# Nanobody substitutions against an IgE receptor-like protein

The target was the low affinity immunoglobulin epsilon Fc receptor-like protein of Entelurus aequoreus, possibly a single domain of it: MFFSSLQANGKYIYQKGPETFKEAKDICINKFGANLVSIHNDLEHKEVLQVIRSNNGGAIVDTWIGLDDIIQEGSFVWSAGTPYVPSAFSSFAVKGNIKSKDYVYIGTGGMGCASKGSVQRPFVCA

The starting binder was a 122-residue nanobody (VHH): QVQLVESGGGVVQAGGSLRLSCAASGSISSIEVMAWYRQAPGNVRRLVAAINSARNSINYEDSVRGRFTISRDNAENTVSLQMNSLKPEDTAIYYCNVYYQSSSTGWYEDSWGQGTQVTVSS

Backbone model:
Amino acid sequence: MFFSSLQANGKYIYQKGPETFKEAKDICINKFGANLVSIHNDLEHKEVLQVIRSNNGGAIVDTWIGLDDIIQEGSFVWSAGTPYVPSAFSSFAVKGNIKSKDYVYIGTGGMGCASKGSVQRPFVCA
Amino acid sequence: QVQLVESGGGVVQAGGSLRLSCAASGSISSIEVMAWYRQAPGNVRRLVAAINSARNSINYEDSVRGRFTISRDNAENTVSLQMNSLKPEDTAIYYCNVYYQSSSTGWYEDSWGQGTQVTVSS
Repeated sequence: MFFSSLQANGKYIYQKGPETFKEAKDICINKFGANLVSIHNDLEHKEVLQVIRSNNGGAIVDTWIGLDDIIQEGSFVWSAGTPYVPSAFSSFAVKGNIKSKDYVYIGTGGMGCASKGSVQRPFVCA
Repeated sequence: QVQLVESGGGVVQAGGSLRLSCAASGSISSIEVMAWYRQAPGNVRRLVAAINSARNSINYEDSVRGRFTISRDNAENTVSLQMNSLKPEDTAIYYCNVYYQSSSTGWYEDSWGQGTQVTVSS
């Protein structure tokens, strides 16, 4: 009853972890042949939020996604290799101080939150 | 619920070998991935090796490649880790893990063993 069809059909892989960003990415790649989830539009954003909620009793829990600006500060890139395009969304944005090279998790309000990668969190692969 | 029964841990001298084994039972429709993780004192838990159901995607942490071999028996839902040429840095608690589809819920989820200690003395 509480299980998302998106997770049941294998599109998204939720991992309770918790893991650092690097270890989460390594698990997505090496265990599942996937990557940390990339989100390109409002539909995918809603799908990822539903997966997080379904695994957490309806709540949004801080969750690693495949977005960082490690190669160039302020220039966020998805794990799929595509740039983060804020105008592709009506309901998603990266929040927080982005003056350092950061990794992004889904946090308060379903928003992207910039963070250091050493924090251990659950994560989503796709 | 799924239960994982681990065995094979212990104390060995550097250069020695151990074989870990883990059997899964319970409300299982399918097991997509079987894996071993390890956690050294004061460190995060890390993936050591993983093997998919078809046994054609096998991945290892760089530090164990060529020394450790993961294998699975799909008829017995058992995963094994043959650990050769053991080094003191391999000392850790080793956890069996399965990523499976539950026959009772239809969800894909992880299940974990209790962990087994491996200690490699120099």

Numbering is sequential along each chain and follows no antibody scheme. All structures and changes in binding were computed, and none was measured at the bench. A script chose each substitution and applied it to the incumbent, the best design up to that point.

## The site

In the starting model, the nanobody lay against a target helix bearing Glu23, Ile27, Asn30, Lys31 and Phe32, beside a strand bearing Ile13 and Gln15. Target Lys31 formed a salt bridge with binder Asp110 and hydrogen bonds with binder Tyr37 and Asn97, while target Phe32 touched binder Val33 and Tyr99. In the nanobody framework, Arg46 paired with target Glu23.

## CDR2 and the target helix

Asn59 to Arg left the binder's predicted hold on the target far looser than the incumbent's. Asn59 had rested against target Asn30 and hydrogen-bonded to its backbone, whereas the variant could not be placed reliably. Arginine was probably too long to reproduce that close contact.

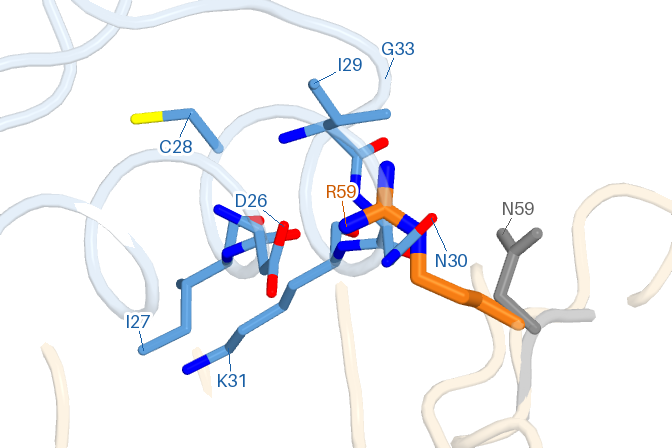
Asn59 to Arg, overlaid on the earlier pose near target Ile27, Asn30 and Lys31, with the old side chain gray, the new one orange and target residues blue. These views use one predicted model apiece and draw its polar contacts as dashes; the description keeps to bonds found in a majority of the models.

Ser57 to Thr amounted to a predicted setback. Neither side chain touched the target consistently, but framework Val44 lost its contact with target Gln120. The added methyl group may have altered how the nanobody sat, although the contacts showed no direct link.

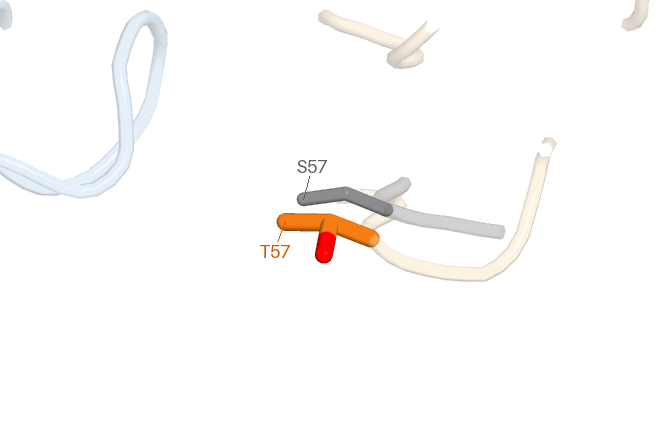
Ser57 to Thr, with no target residue near enough to draw.

## CDR1 at target Lys31 and Phe32

Val33 to Glu yielded a binder expected to grip the target far less firmly. Valine had nestled against target Lys31 and Phe32, and with glutamate no dependable binding arrangement emerged. Despite the nearby lysine, burying a carboxylate beside an aromatic ring probably cost more than charge pairing could repay.

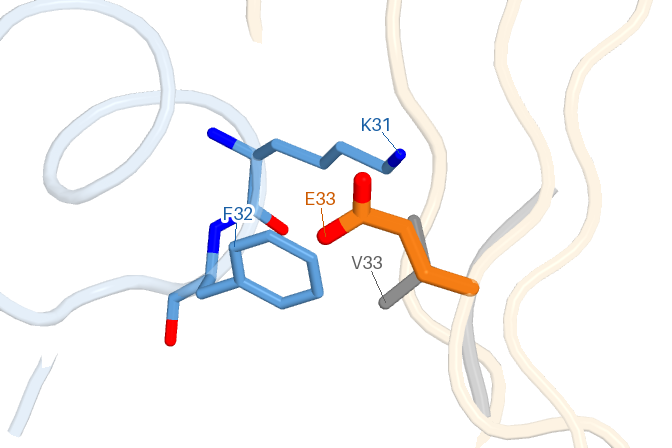
Val33 to Glu, overlaid on the earlier pose beside target Lys31 and Phe32.

Checked in silico, Val33 to Thr looked like a major downgrade. Threonine nearly matches valine in shape, yet the binder's position became uncertain. Together with the glutamate result, this suggested that target Phe32 and the hydrocarbon stem of Lys31 needed a nonpolar neighbor.

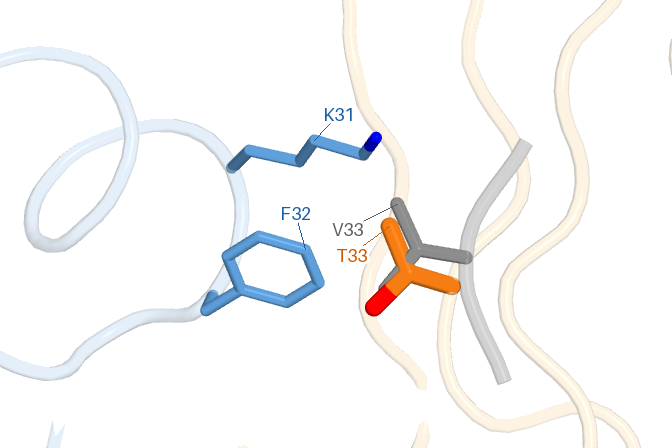
Val33 to Thr beside target Lys31 and Phe32.

## CDR3 and the target strand

The Tyr99 to Ser form was predicted to grip the target much less tightly. The tyrosine had lain against target Ile13 and Phe32, spanning strand and helix, and the serine variant had no convincing placement. Removing the ring probably left that hydrophobic patch poorly covered.

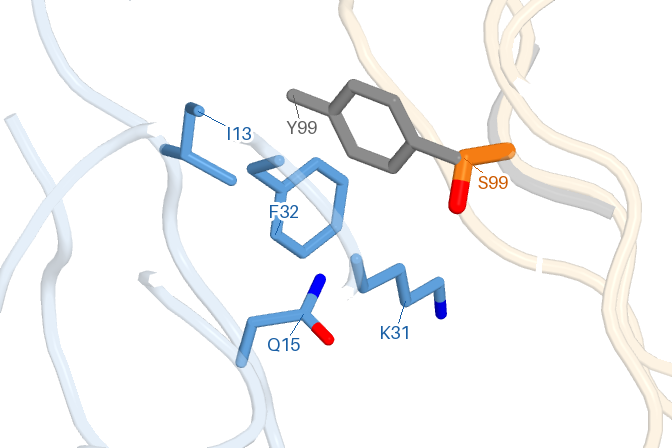
Tyr99 to Ser, overlaid on the earlier pose near target Ile13, Gln15, Lys31 and Phe32.

Asp110 to Leu rendered the modelled binder far less potent at binding. Aspartate had hydrogen-bonded to target Gln15 and formed a salt bridge with Lys31. Leucine could supply neither interaction, which probably explained why the complex became ill-defined.

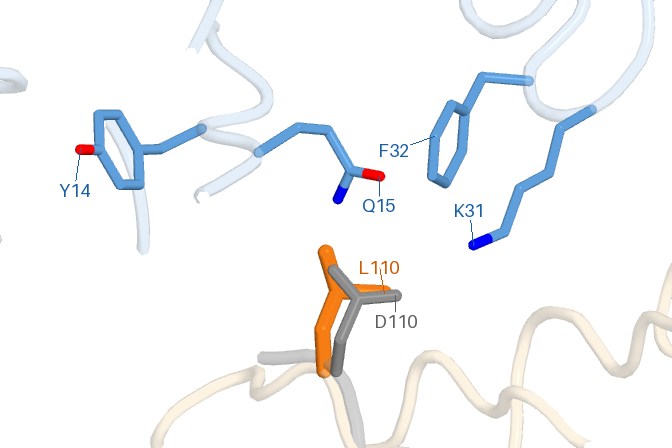
Asp110 to Leu, overlaid on the earlier pose near target Gln15, Lys31 and Phe32.

Asp110 to Arg left the computed hold much looser. No reliable pose remained, plausibly because a long, positive side chain now faced target Lys31 where a short, negative one had paired with it.

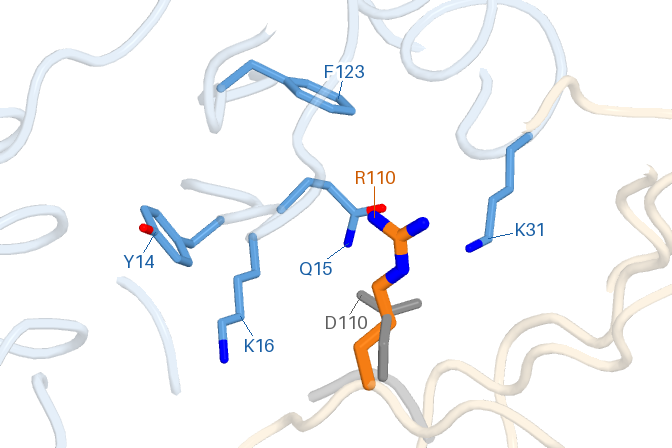
Asp110 to Arg, overlaid on the earlier pose near target Gln15, Lys16 and Lys31.

For Tyr108 to Val, the prediction was a large setback. Tyr108 had made no persistent target contact, so the contacts did not explain why the variant lacked a clear placement. A large aromatic residue may have supported the shape of CDR3.

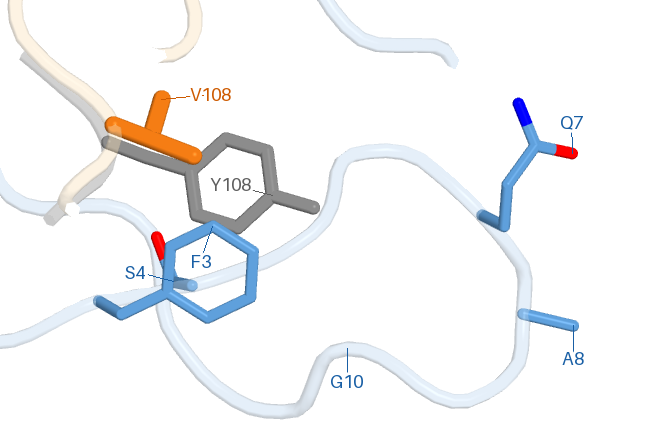
Tyr108 to Val near target Phe3, Ser4, Gln7 and Ala8.

## Polar contacts at target Asn30 and Lys31

Asn59 to Glu produced a binder predicted to grip far less firmly, with no trustworthy pose. Asparagine can donate a hydrogen bond to a backbone carbonyl, and charged glutamate cannot. Since arginine also fared badly, the contact with target Asn30 seemed to favor a short, neutral amide.

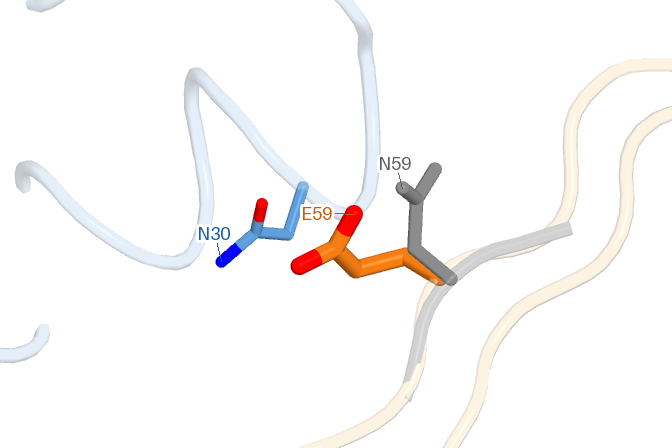
Asn59 to Glu, overlaid on the earlier pose beside target Asn30.

In silico, Asp110 to Asn looked like a severe downgrade. Asparagine kept the size and some hydrogen-bonding ability of the residue that had engaged target Gln15 and Lys31, but the binder no longer docked convincingly. Alongside the leucine and arginine results, this pointed to the negative charge as the important feature.

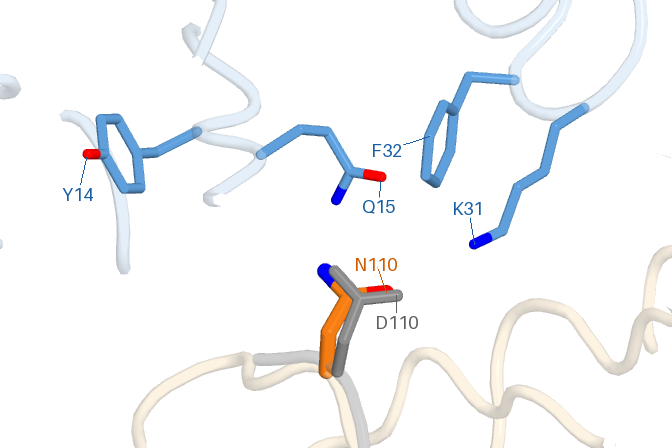
Asp110 to Asn, overlaid on the earlier pose near target Gln15, Lys31 and Phe32.

## CDR3 and the target's N-terminal end

The Gly106 to Asp form was expected to grip much less tightly. Glycine had no lasting target contact, yet the variant's pose was uncertain. The loop may have needed glycine's backbone freedom or tolerated a charge poorly, and the contacts could not distinguish these explanations.

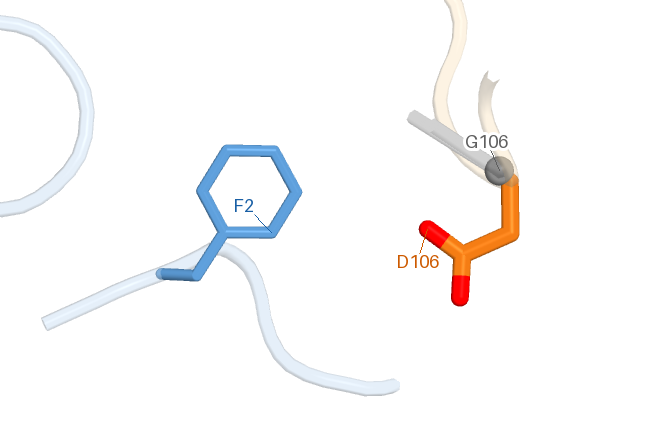
Gly106 to Asp near target Phe2.

Tyr108 to Trp made the binder more potent in predicted binding, and this variant replaced the starting design as the incumbent. Where tyrosine had lacked a steady partner, tryptophan leaned on target Ala8 and formed a backbone-to-backbone hydrogen bond with Gln7. In CDR2, binder Asn52 gained a hydrogen bond to the backbone of target Lys31, and binder Arg55 to those of Phe32 and Gly33. The larger ring may have settled both CDR3 and the overall fit, consistent with the poor showing of the small valine.

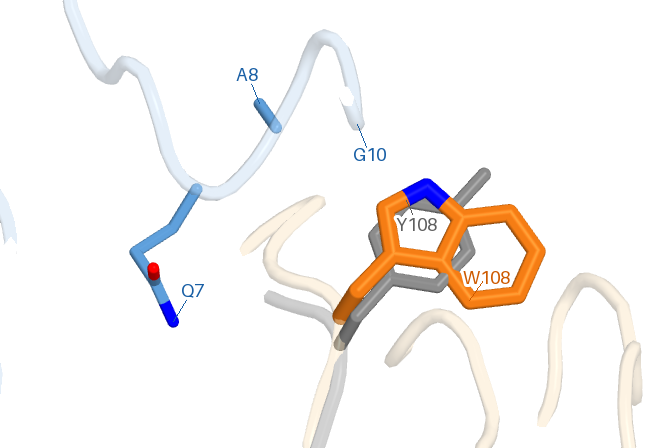
Tyr108 to Trp beside target Gln7, Ala8 and Gly10.

## The CDR loops around target Asn30 and Phe32

Asn59 to Arg, now tried with Trp108 present, again left the predicted hold far looser. The backbone hydrogen bond to target Asn30 gave way to an unresolved pose, so the new contacts elsewhere apparently could not compensate.

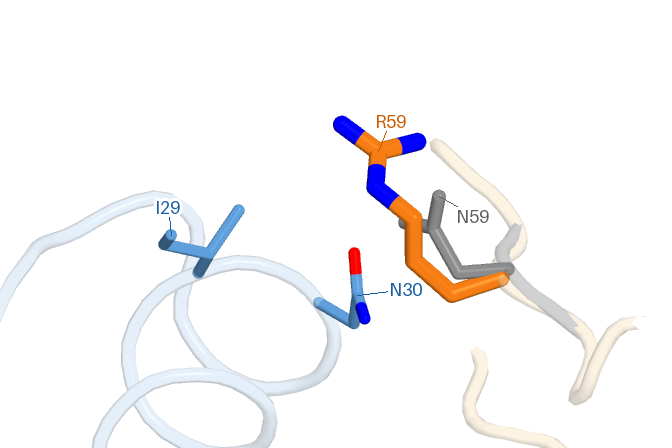
Asn59 to Arg, overlaid on the earlier pose near target Ile29 and Asn30.

Tyr99 to Phe came out as a computed setback. The ring still touched target Phe32 but no longer Ile13, and a contact gained between binder Leu47 and target Ile27 did not offset the change. The hydroxyl may have helped position the ring, although it had shown no hydrogen bond to the target.

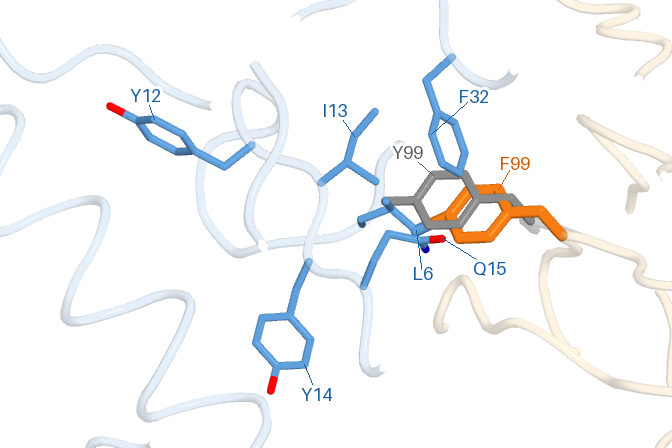
Tyr99 to Phe among target Leu6, Ile13, Gln15 and Phe32.

Ile28 to Thr yielded a binder modelled to grip more firmly, and it was carried forward with Trp108. Neither residue at this CDR1 position engaged the target steadily, leaving the gain unexplained by contacts. A smaller, more polar side chain may simply have suited the loop.

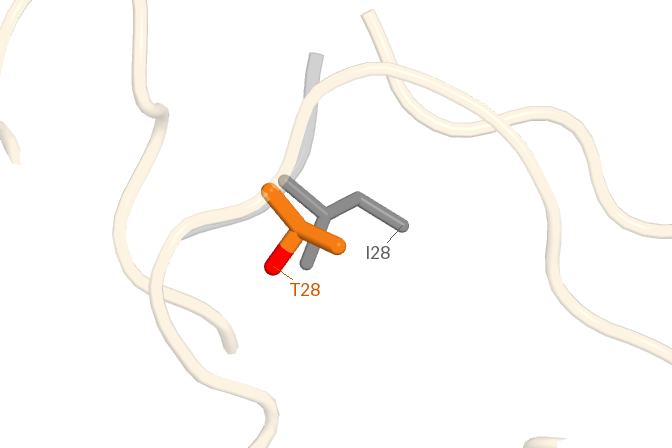
Ile28 to Thr, with no target residue close enough to draw.

Checked computationally on this incumbent, Tyr99 to Ser looked like a downgrade, though a less drastic one than before. Serine touched target Phe32 and hydrogen-bonded to Lys31, but lost Ile13, and the binder shifted. Binder Trp108 moved onto target Ile13 and gave up its hydrogen bonds to Gln7 and Ala8, while binder Trp107 exchanged target Gln7 for Asn9 and Val51. Trp108 appeared to cover part of the vacated patch at the expense of its own interactions.

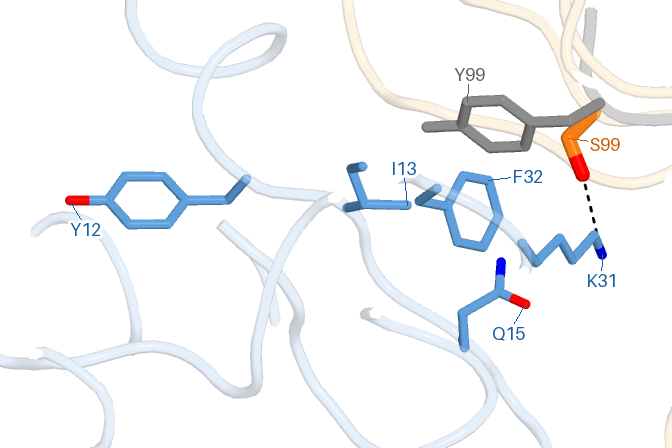
Tyr99 to Ser near target Ile13, Gln15, Lys31 and Phe32.

The Ser53 to Ile form was predicted to grip more tightly and became the incumbent. This CDR2 position had no stable target contact before or after. Isoleucine might have steadied the loop carrying binder Asn52 and Arg55, but the contacts offered no evidence for that.

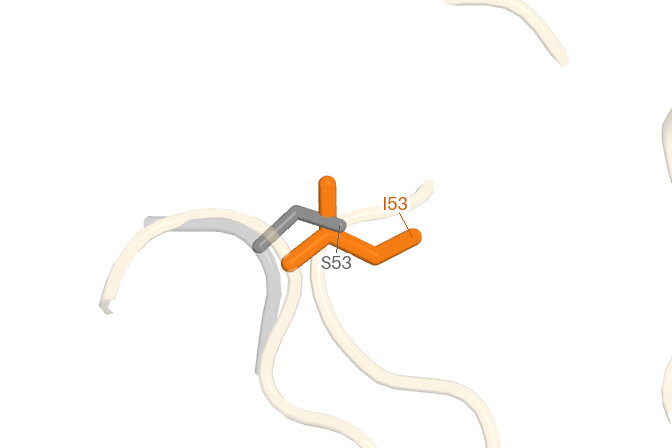
Ser53 to Ile, with no target residue within drawing range.

## The whole interface

The best design combined Ile28 to Thr, Ser53 to Ile and Tyr108 to Trp. It was predicted to bind far better than the start, and its interface was modelled with confidence.

Its sequence was: QVQLVESGGGVVQAGGSLRLSCAASGSTSSIEVMAWYRQAPGNVRRLVAAINIARNSINYEDSVRGRFTISRDNAENTVSLQMNSLKPEDTAIYYCNVYYQSSSTGWWEDSWGQGTQVTVSS

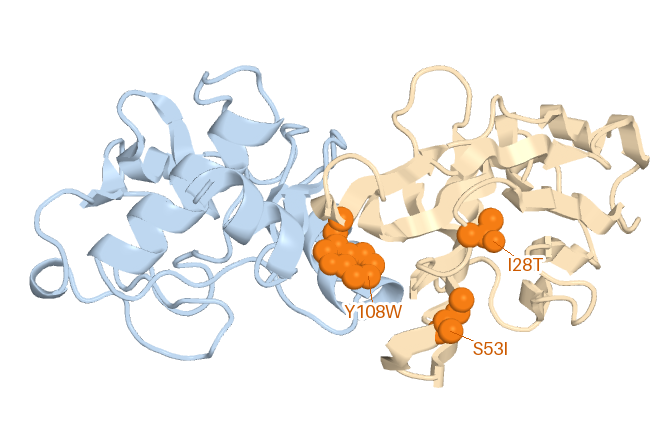
The final complex, with the target pale blue, the binder pale orange and side chains that differ from the start as orange spheres.

The predictions favored a binder built around target Lys31 and Phe32. On the nanobody, that meant a negative Asp110 for target Lys31 and Gln15, a nonpolar Val33 against Lys31 and Phe32, a tyrosine at 99 reaching Ile13 and Phe32, and the short amide of Asn59 at the backbone of Asn30. Tryptophan at binder position 108 extended the interface to target Gln7 and Ala8, while binder Thr28 and Ile53 helped without steady contact. Binder Tyr37, Arg46, Leu47, Asn97 and Trp107 also met the target, but their preferences went untested.

The predictions disfavored removing or reversing the charge at binder position 110, adding polarity at 33, placing long, charged residues at 59, and trimming the aromatic side chains at 99 or 108. They also favored keeping Gly106 over aspartate and Ser57 over threonine, so a position without target contacts was not necessarily free to change.